The target is a bacterial DUF721 domain-containing protein: MVHLNLTQHTSNPVVISSLAWNAVRDSLTKLGKGELVNYIESVKVTDSRITIKTGKPIVNMDLLNHKEAIKERIDESFQIFGIKKIERKIVFI

The starting antibody Fv, numbered sequentially along each chain, is: VH: EVQLVQSGAEVKKPGSSVKVSCKASGGSLSDFPVSWVRQAPGQGLEWMGVILPSIGLANYAQKFQGRVTITADESTSTAYMELSSLRSEDTAVYYCARPSPGTFRFTVLGYWGQGTLVTVSS VL: NFMLTQPHSVSESPGKTVTISCTRSSGSIGSSKVQWYQQRPGSAPTTVIYDDNKRPSGVPDRFSGSIDSSSNSASLTISGLKTEDEADYYCQSRGDSSNPIVFGGGTKLTVL

Predicted structure:
Amino acid sequence: MVHLNLTQHTSNPVVISSLAWNAVRDSLTKLGKGELVNYIESVKVTDSRITIKTGKPIVNMDLLNHKEAIKERIDESFQIFGIKKIERKIVFI
Amino acid sequence: EVQLVQSGAEVKKPGSSVKVSCKASGGSLSDFPVSWVRQAPGQGLEWMGVILPSIGLANYAQKFQGRVTITADESTSTAYMELSSLRSEDTAVYYCARPSPGTFRFTVLGYWGQGTLVTVSS
Amino acid sequence: NFMLTQPHSVSESPGKTVTISCTRSSGSIGSSKVQWYQQRPGSAPTTVIYDDNKRPSGVPDRFSGSIDSSSNSASLTISGLKTEDEADYYCQSRGDSSNPIVFGGGTKLTVL
């Protein structure tokens, strides 16, 4: 476990990606799709997009059906933890 | 069901600090944020801050920035809130709270501890 | 940043219906979801409504929530009032990152 000081949290890409990963897992659990977490290879966050890699087209299609719910949960998590508000596209690959 | 059990009431002098604990029983803290909310006598609820224990990430309400520190110890499933430079207006019941698993957003406070009264008096 | 304004107190007789309002001072009430908490004297708050109009398991269906965008408000409605409903009620919404959990001022419900 890493304890980070507040002034470094909000711009640290590792912290941002870890927070996004936590939010994706929580949203899938809420949606009753917790088993899909095992297919996620990575969650990457840049200033323009959030990329969730599964490498499985059929899983990506299932996640796409929940894209707005997943994005809303990520946005809520970023907001509560003080991550700079930037409009990002969510992409499944 | 997870329960949040807080440390006992405290009486403090102005200028001192208090550290309140919040232990999760029947489960782990690590996957869910823990918020701290206070309530002065006869007053409303006031959010102080939050931690996500799995990564040690905390955020604080602007009003408390610089005076509050929220931490967590995953090995004991315990979150802590420390408030420094205490004044009489910090007299309040302090609650920890977290979202319910599976059905609530991070901003929905589904489980609450029993509260800890902190009295600041000379 | 915004405030959520609630009436200080409301009262009503057992068996009747009461509505507690929660008015947002700036920005749209519909821009984020509203929660309602019940707090009985000496107890921690509990959730009675989340996501505008949803009830947690165990909350009776006589509790309901609604949003009125024309008045920029949320409402908690309690029908078939019982004496155990006497409590303080708080609305809550998502704010900005410096204060992401915003509570209303609270409403004391008295059941006479």

Every structure here, and every gain, loss or tie in binding, is computed rather than measured.

Problem: Heavy-chain Val50 rests against target Ile80 and Phe81, and heavy-chain Leu52 against target Asn22 and Phe81. What is the expected outcome of changing valine 50 to phenylalanine and leucine 52 to serine?

Solution: Probably diminished binding. No reliable pose emerges, so crowding at 50 and lost hydrophobic contact at 52 are only possibilities.

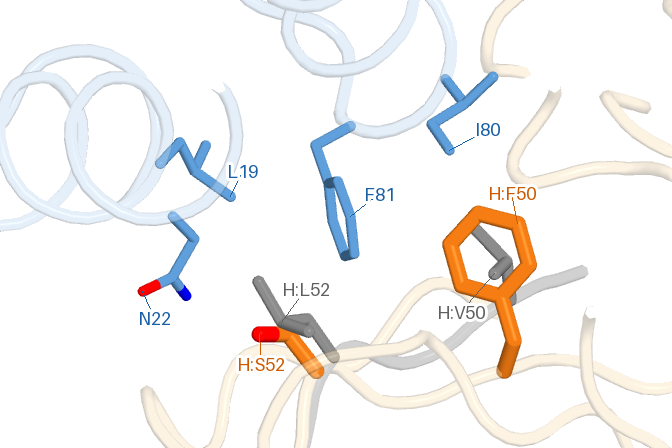
Heavy-chain valine 50 to phenylalanine and leucine 52 to serine (old side chains gray, new orange), with target Asn22, Ile80 and Phe81 (blue). Here and below, any dashes link polar atoms that lie close in one sampled model; only those that persist from model to model count as bonds in the text.

Problem: Heavy-chain Asp31 forms a salt bridge with target Arg25. Is changing aspartate 31 to glutamate expected to keep, gain or lose binding?

Solution: Likely to keep it. The bridge disappears, which suggests it contributes little.

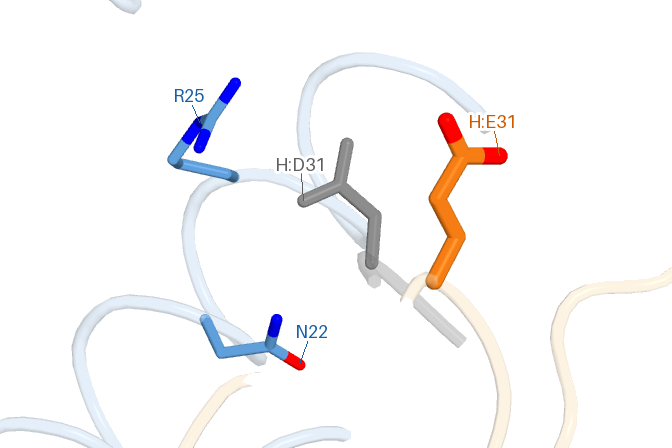
Heavy-chain aspartate 31 to glutamate, with target Asn22 and Arg25.

Problem: Heavy-chain Ile55 touches target Ser18 and Leu19, while heavy-chain Asn59 touches target Ile80 and Phe81 and hydrogen-bonds to the former's backbone. Does changing isoleucine 55 to tryptophan and asparagine 59 to leucine make predicted binding tighter or looser?

Solution: Much looser, with no dependable pose. Tryptophan's bulk or leucine's inability to form that bond could be responsible.

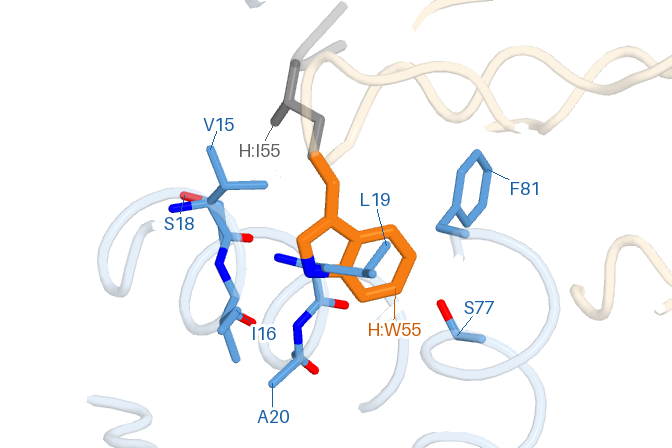
Heavy-chain isoleucine 55 to tryptophan, overlaid on the earlier pose, with target Ser18, Leu19 and Phe81.

Problem: Light-chain Asp96 grazes target Gln79. How would you describe the impact of aspartate 96 to isoleucine?

Solution: Negligible, most likely. Isoleucine stays just as peripheral, apparently finding nothing to bury against.

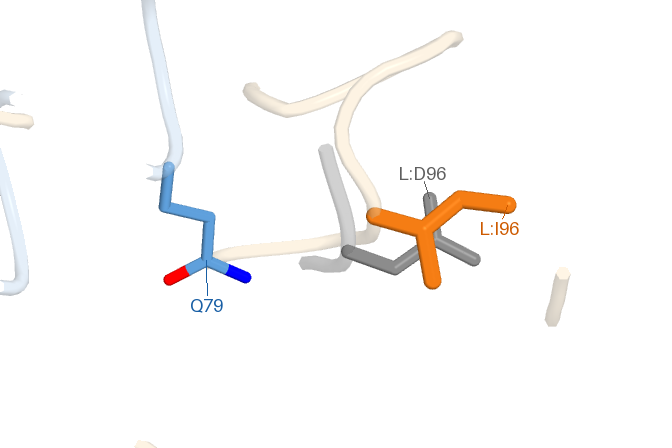
Light-chain aspartate 96 to isoleucine, with target Gln79.

Problem: Heavy-chain Leu57 contacts target Val15, Leu19 and Phe81, and the heavy-chain Phe104 backbone hydrogen-bonds to target Arg73. What is expected from leucine 57 to alanine with phenylalanine 104 to isoleucine?

Solution: Probably unchanged binding. Alanine reaches only target Phe81, while isoleucine keeps the bond and adds packing against target Ser27 and Arg73. Losses and gains may cancel.

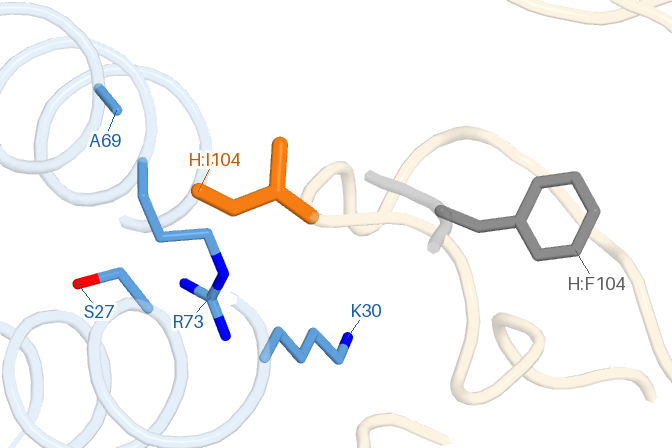
Heavy-chain phenylalanine 104 to isoleucine, the old binder overlaid on the new pose, with target Ser27 and Arg73.

Problem: Heavy-chain Gly102 skims target Lys30, and heavy-chain Phe104 bonds to target Arg73. Should glycine 102 to serine with phenylalanine 104 to proline keep, gain or lose binding?

Solution: It is predicted to keep it. Serine finds no stable partner, and proline preserves the backbone bond, which seems to tolerate different side chains.

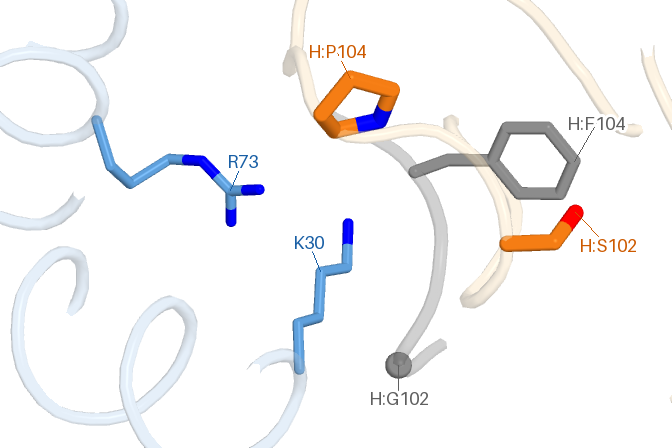
Heavy-chain glycine 102 to serine and phenylalanine 104 to proline, with target Lys30 and Arg73.

Problem: Heavy-chain Ser54 brushes target Met1 and Asn22, while heavy-chain Thr107 touches and hydrogen-bonds to target Glu76. Does serine 54 to leucine with threonine 107 to histidine give a tighter or looser binder?

Solution: Looser, by prediction. Histidine may fit poorly beside target Glu76, but the pose is uncertain and either change could be responsible.

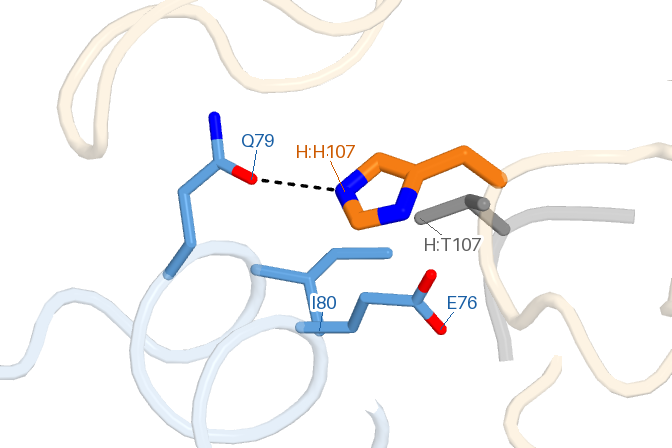
Heavy-chain threonine 107 to histidine, with target Glu76, Gln79 and Ile80.

Problem: Heavy-chain Gly102 scarcely reaches target Lys30. What is the predicted impact of glycine 102 to alanine?

Solution: Negligible, most likely. Like serine, alanine makes no lasting target contact, which may explain the tolerance.

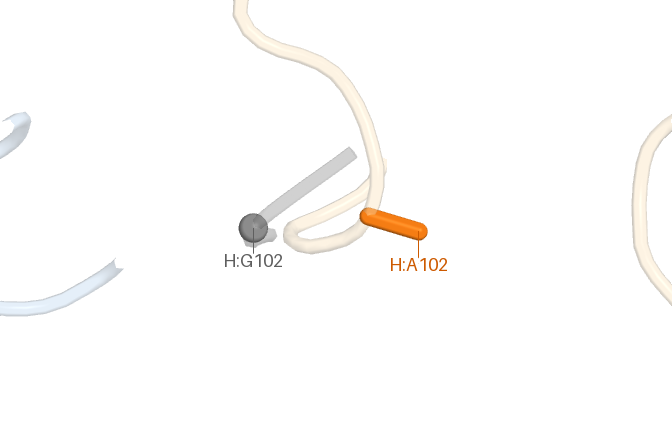
Heavy-chain glycine 102 to alanine, the old binder overlaid on the new pose, with no target residue near enough to draw.

Problem: Heavy-chain Leu52 meets target Asn22 and Phe81, and light-chain Ser97 meets target Gln79 and Gly82. What is the expected outcome of leucine 52 to phenylalanine with serine 97 to lysine?

Solution: Probably greatly diminished binding. The ring may crowd target Phe81, though the pose is unreliable and neither change is isolated.

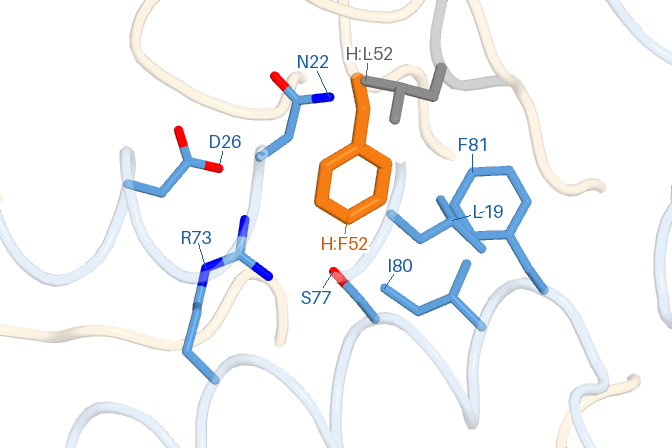
Heavy-chain leucine 52 to phenylalanine, with target Leu19, Asn22 and Phe81.

Problem: The light-chain Gly95 backbone hydrogen-bonds to target Gln79, which light-chain Asp96 grazes. Is glycine 95 to glutamine with aspartate 96 to asparagine expected to keep, gain or lose binding?

Solution: Likely to keep it. The backbone bond survives, and asparagine bonds to target Gln79 and touches target Lys85. These additions bring no evident benefit.

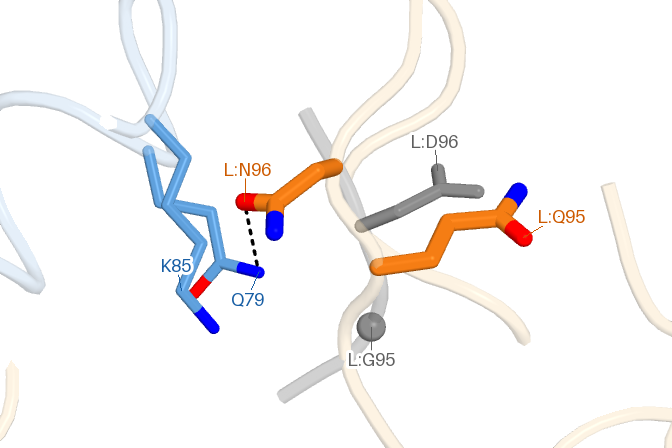
Light-chain glycine 95 to glutamine and aspartate 96 to asparagine, with target Gln79 and Lys85.

Problem: Heavy-chain Thr103 brushes target Lys30, and heavy-chain Thr107 touches and bonds to target Glu76. Does threonine 103 to valine with threonine 107 to serine make predicted binding tighter or looser?

Solution: Much tighter, and this variant replaces the starting design as the incumbent. The valine backbone hydrogen-bonds to target Lys30, and serine holds target Glu76 through both backbone and side chain. Heavy-chain Phe104 also gains packing against target Ala69 and Arg73. The loop may seat better, but neither change can take sole credit.

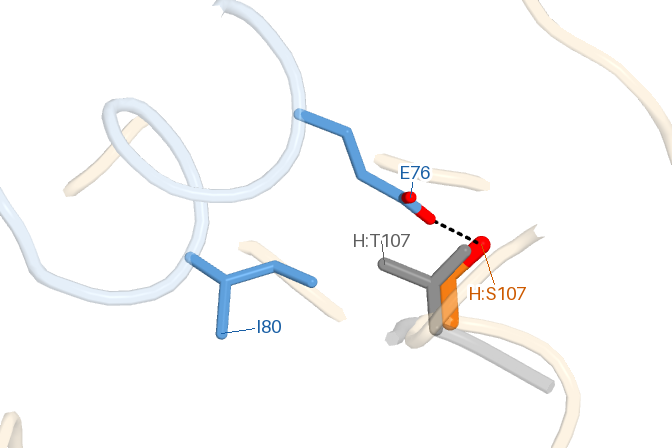
Heavy-chain threonine 107 to serine, with target Glu76 and Ile80.

Problem: Heavy-chain Ser107 now hydrogen-bonds to target Glu76. How would you describe the predicted impact of serine 107 to leucine?

Solution: Strongly negative, most likely. Leucine gives up those bonds and leans on target Ile80. Hydrophobic contact seems a poor substitute for a small hydroxyl side chain beside the carboxylate.

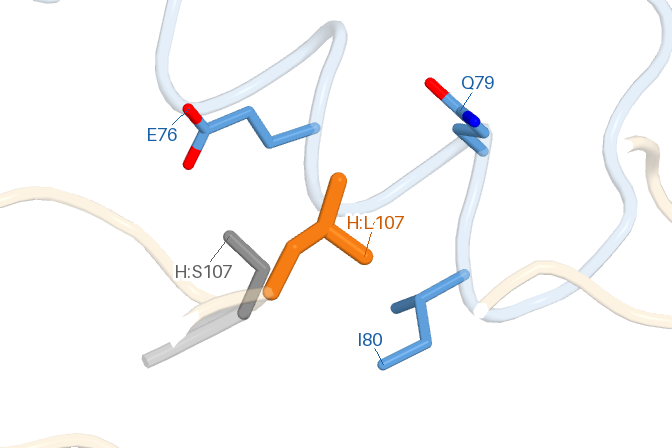
Heavy-chain serine 107 to leucine, with target Glu76, Gln79 and Ile80.

Problem: Light-chain Asp96 still only skims target Gln79. What is expected from aspartate 96 to leucine?

Solution: Probably unchanged binding. Leucine hardly reaches the target either, and light-chain Ser97 loses contact with target Gly82. The charge at 96 again looks dispensable.

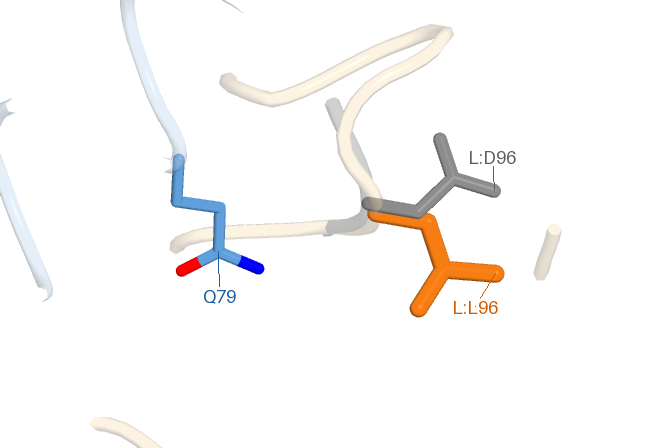
Light-chain aspartate 96 to leucine, with target Gln79.

Problem: In the incumbent, heavy-chain Asp31 pairs with target Arg25. Is aspartate 31 to glutamate expected to keep, gain or lose binding in this trial?

Solution: Likely to keep it. This time the salt bridge persists, and similar outcomes with and without it suggest a minor role.

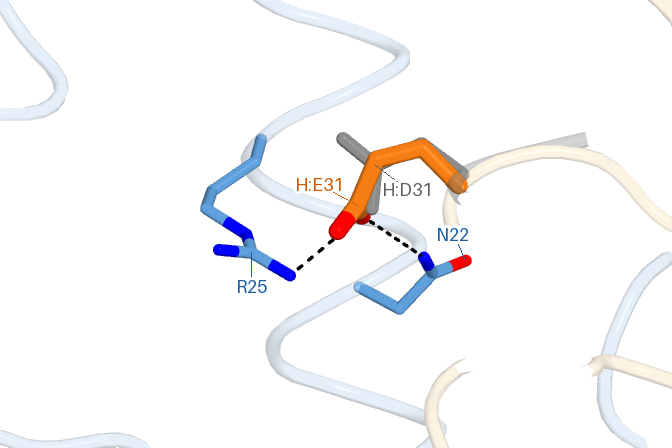
Heavy-chain aspartate 31 to glutamate, with target Asn22 and Arg25.

Problem: Heavy-chain Val50 and Leu52 together cover target Asn22, Ile80 and Phe81. Relative to the incumbent, does valine 50 to methionine with leucine 52 to isoleucine give a tighter or looser binder?

Solution: Far looser, by prediction, with no trustworthy pose. Both replacements are hydrophobic, so shape probably matters here too.

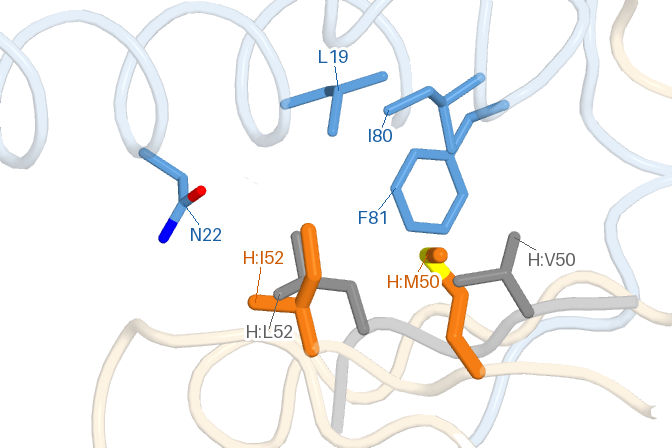
Heavy-chain valine 50 to methionine and leucine 52 to isoleucine, with target Asn22, Ile80 and Phe81.

Problem: Light-chain Ser97 lies against target Gly82. What is the predicted impact of serine 97 to tyrosine?

Solution: Negative, most likely. Tyrosine spreads over target Gln79, Gly82, Ile83, Lys84 and Lys85, hydrogen-bonding to the last one's backbone. These broader contacts do not explain the loss.

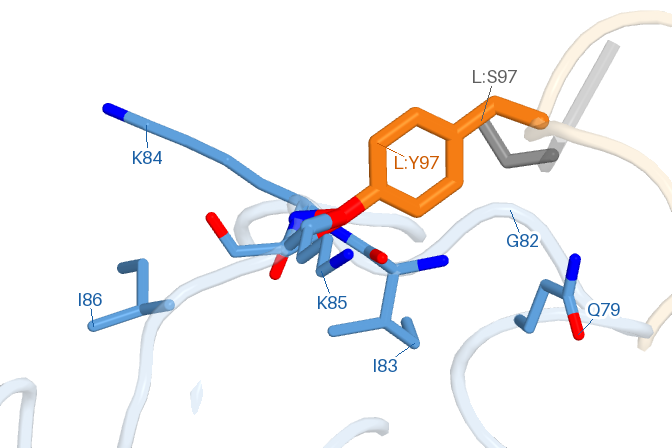
Light-chain serine 97 to tyrosine, with target Gln79 and Gly82 through Ile86.

Problem: Heavy-chain Phe106 presses against target Asp26 and Arg73, and its backbone bonds to target Glu76. What is the expected outcome of phenylalanine 106 to asparagine?

Solution: Probably improved binding, and the change is kept. Asparagine retains the contacts with target Arg73 and Glu76 and gains a hydrogen bond to target Lys30, as does the heavy-chain Phe104 backbone. An amide plausibly suits these charged surroundings better than a nonpolar ring.

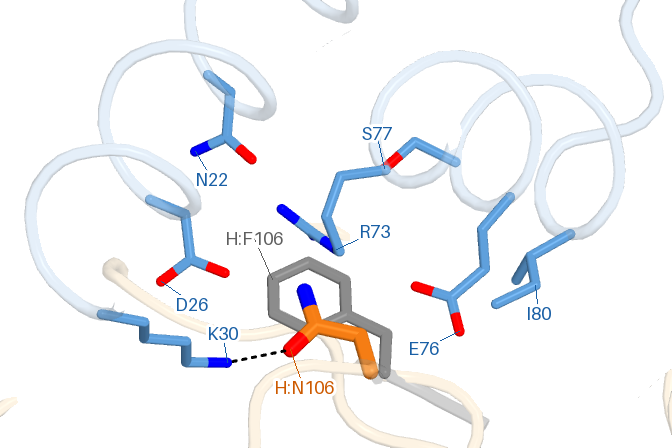
Heavy-chain phenylalanine 106 to asparagine, with target Asp26, Lys30, Arg73 and Glu76.

The best design overall carries heavy-chain threonine 103 to valine, phenylalanine 106 to asparagine and threonine 107 to serine. It has a confidently modelled interface and is predicted to bind far better than the start: VH: EVQLVQSGAEVKKPGSSVKVSCKASGGSLSDFPVSWVRQAPGQGLEWMGVILPSIGLANYAQKFQGRVTITADESTSTAYMELSSLRSEDTAVYYCARPSPGVFRNSVLGYWGQGTLVTVSS VL: NFMLTQPHSVSESPGKTVTISCTRSSGSIGSSKVQWYQQRPGSAPTTVIYDDNKRPSGVPDRFSGSIDSSSNSASLTISGLKTEDEADYYCQSRGDSSNPIVFGGGTKLTVL

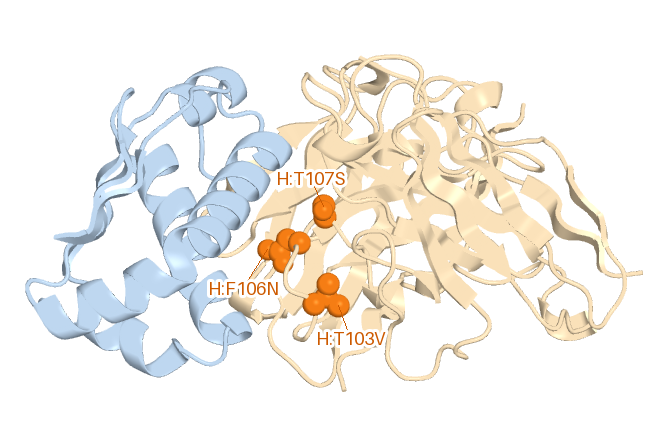
The final complex, with the target pale blue, the binder pale orange and the changed side chains as orange spheres.

The predictions favor a heavy-chain 103–107 loop that hydrogen-bonds to target Lys30, Arg73 and Glu76, largely through its backbone. That loop does best with Val103, a hydrophobic side chain at 104, Arg105 paired with target Glu72, an amide at 106 and a small hydroxyl at 107. They also favor keeping heavy-chain Val50, Leu52 and Ile55 over the hydrophobic patch of target Leu19, Ile80 and Phe81, with heavy-chain Asn59 bonding to its backbone. Light-chain Arg94 and the Gly95 backbone hold target Gln79.

The changes tried at heavy-chain 31 and 102 and light-chain 96 make little predicted difference. The predictions argue against bulk at heavy-chain 107 or light-chain 97 and, on the evidence of paired changes only, against reshaping the side chains that cover the hydrophobic patch.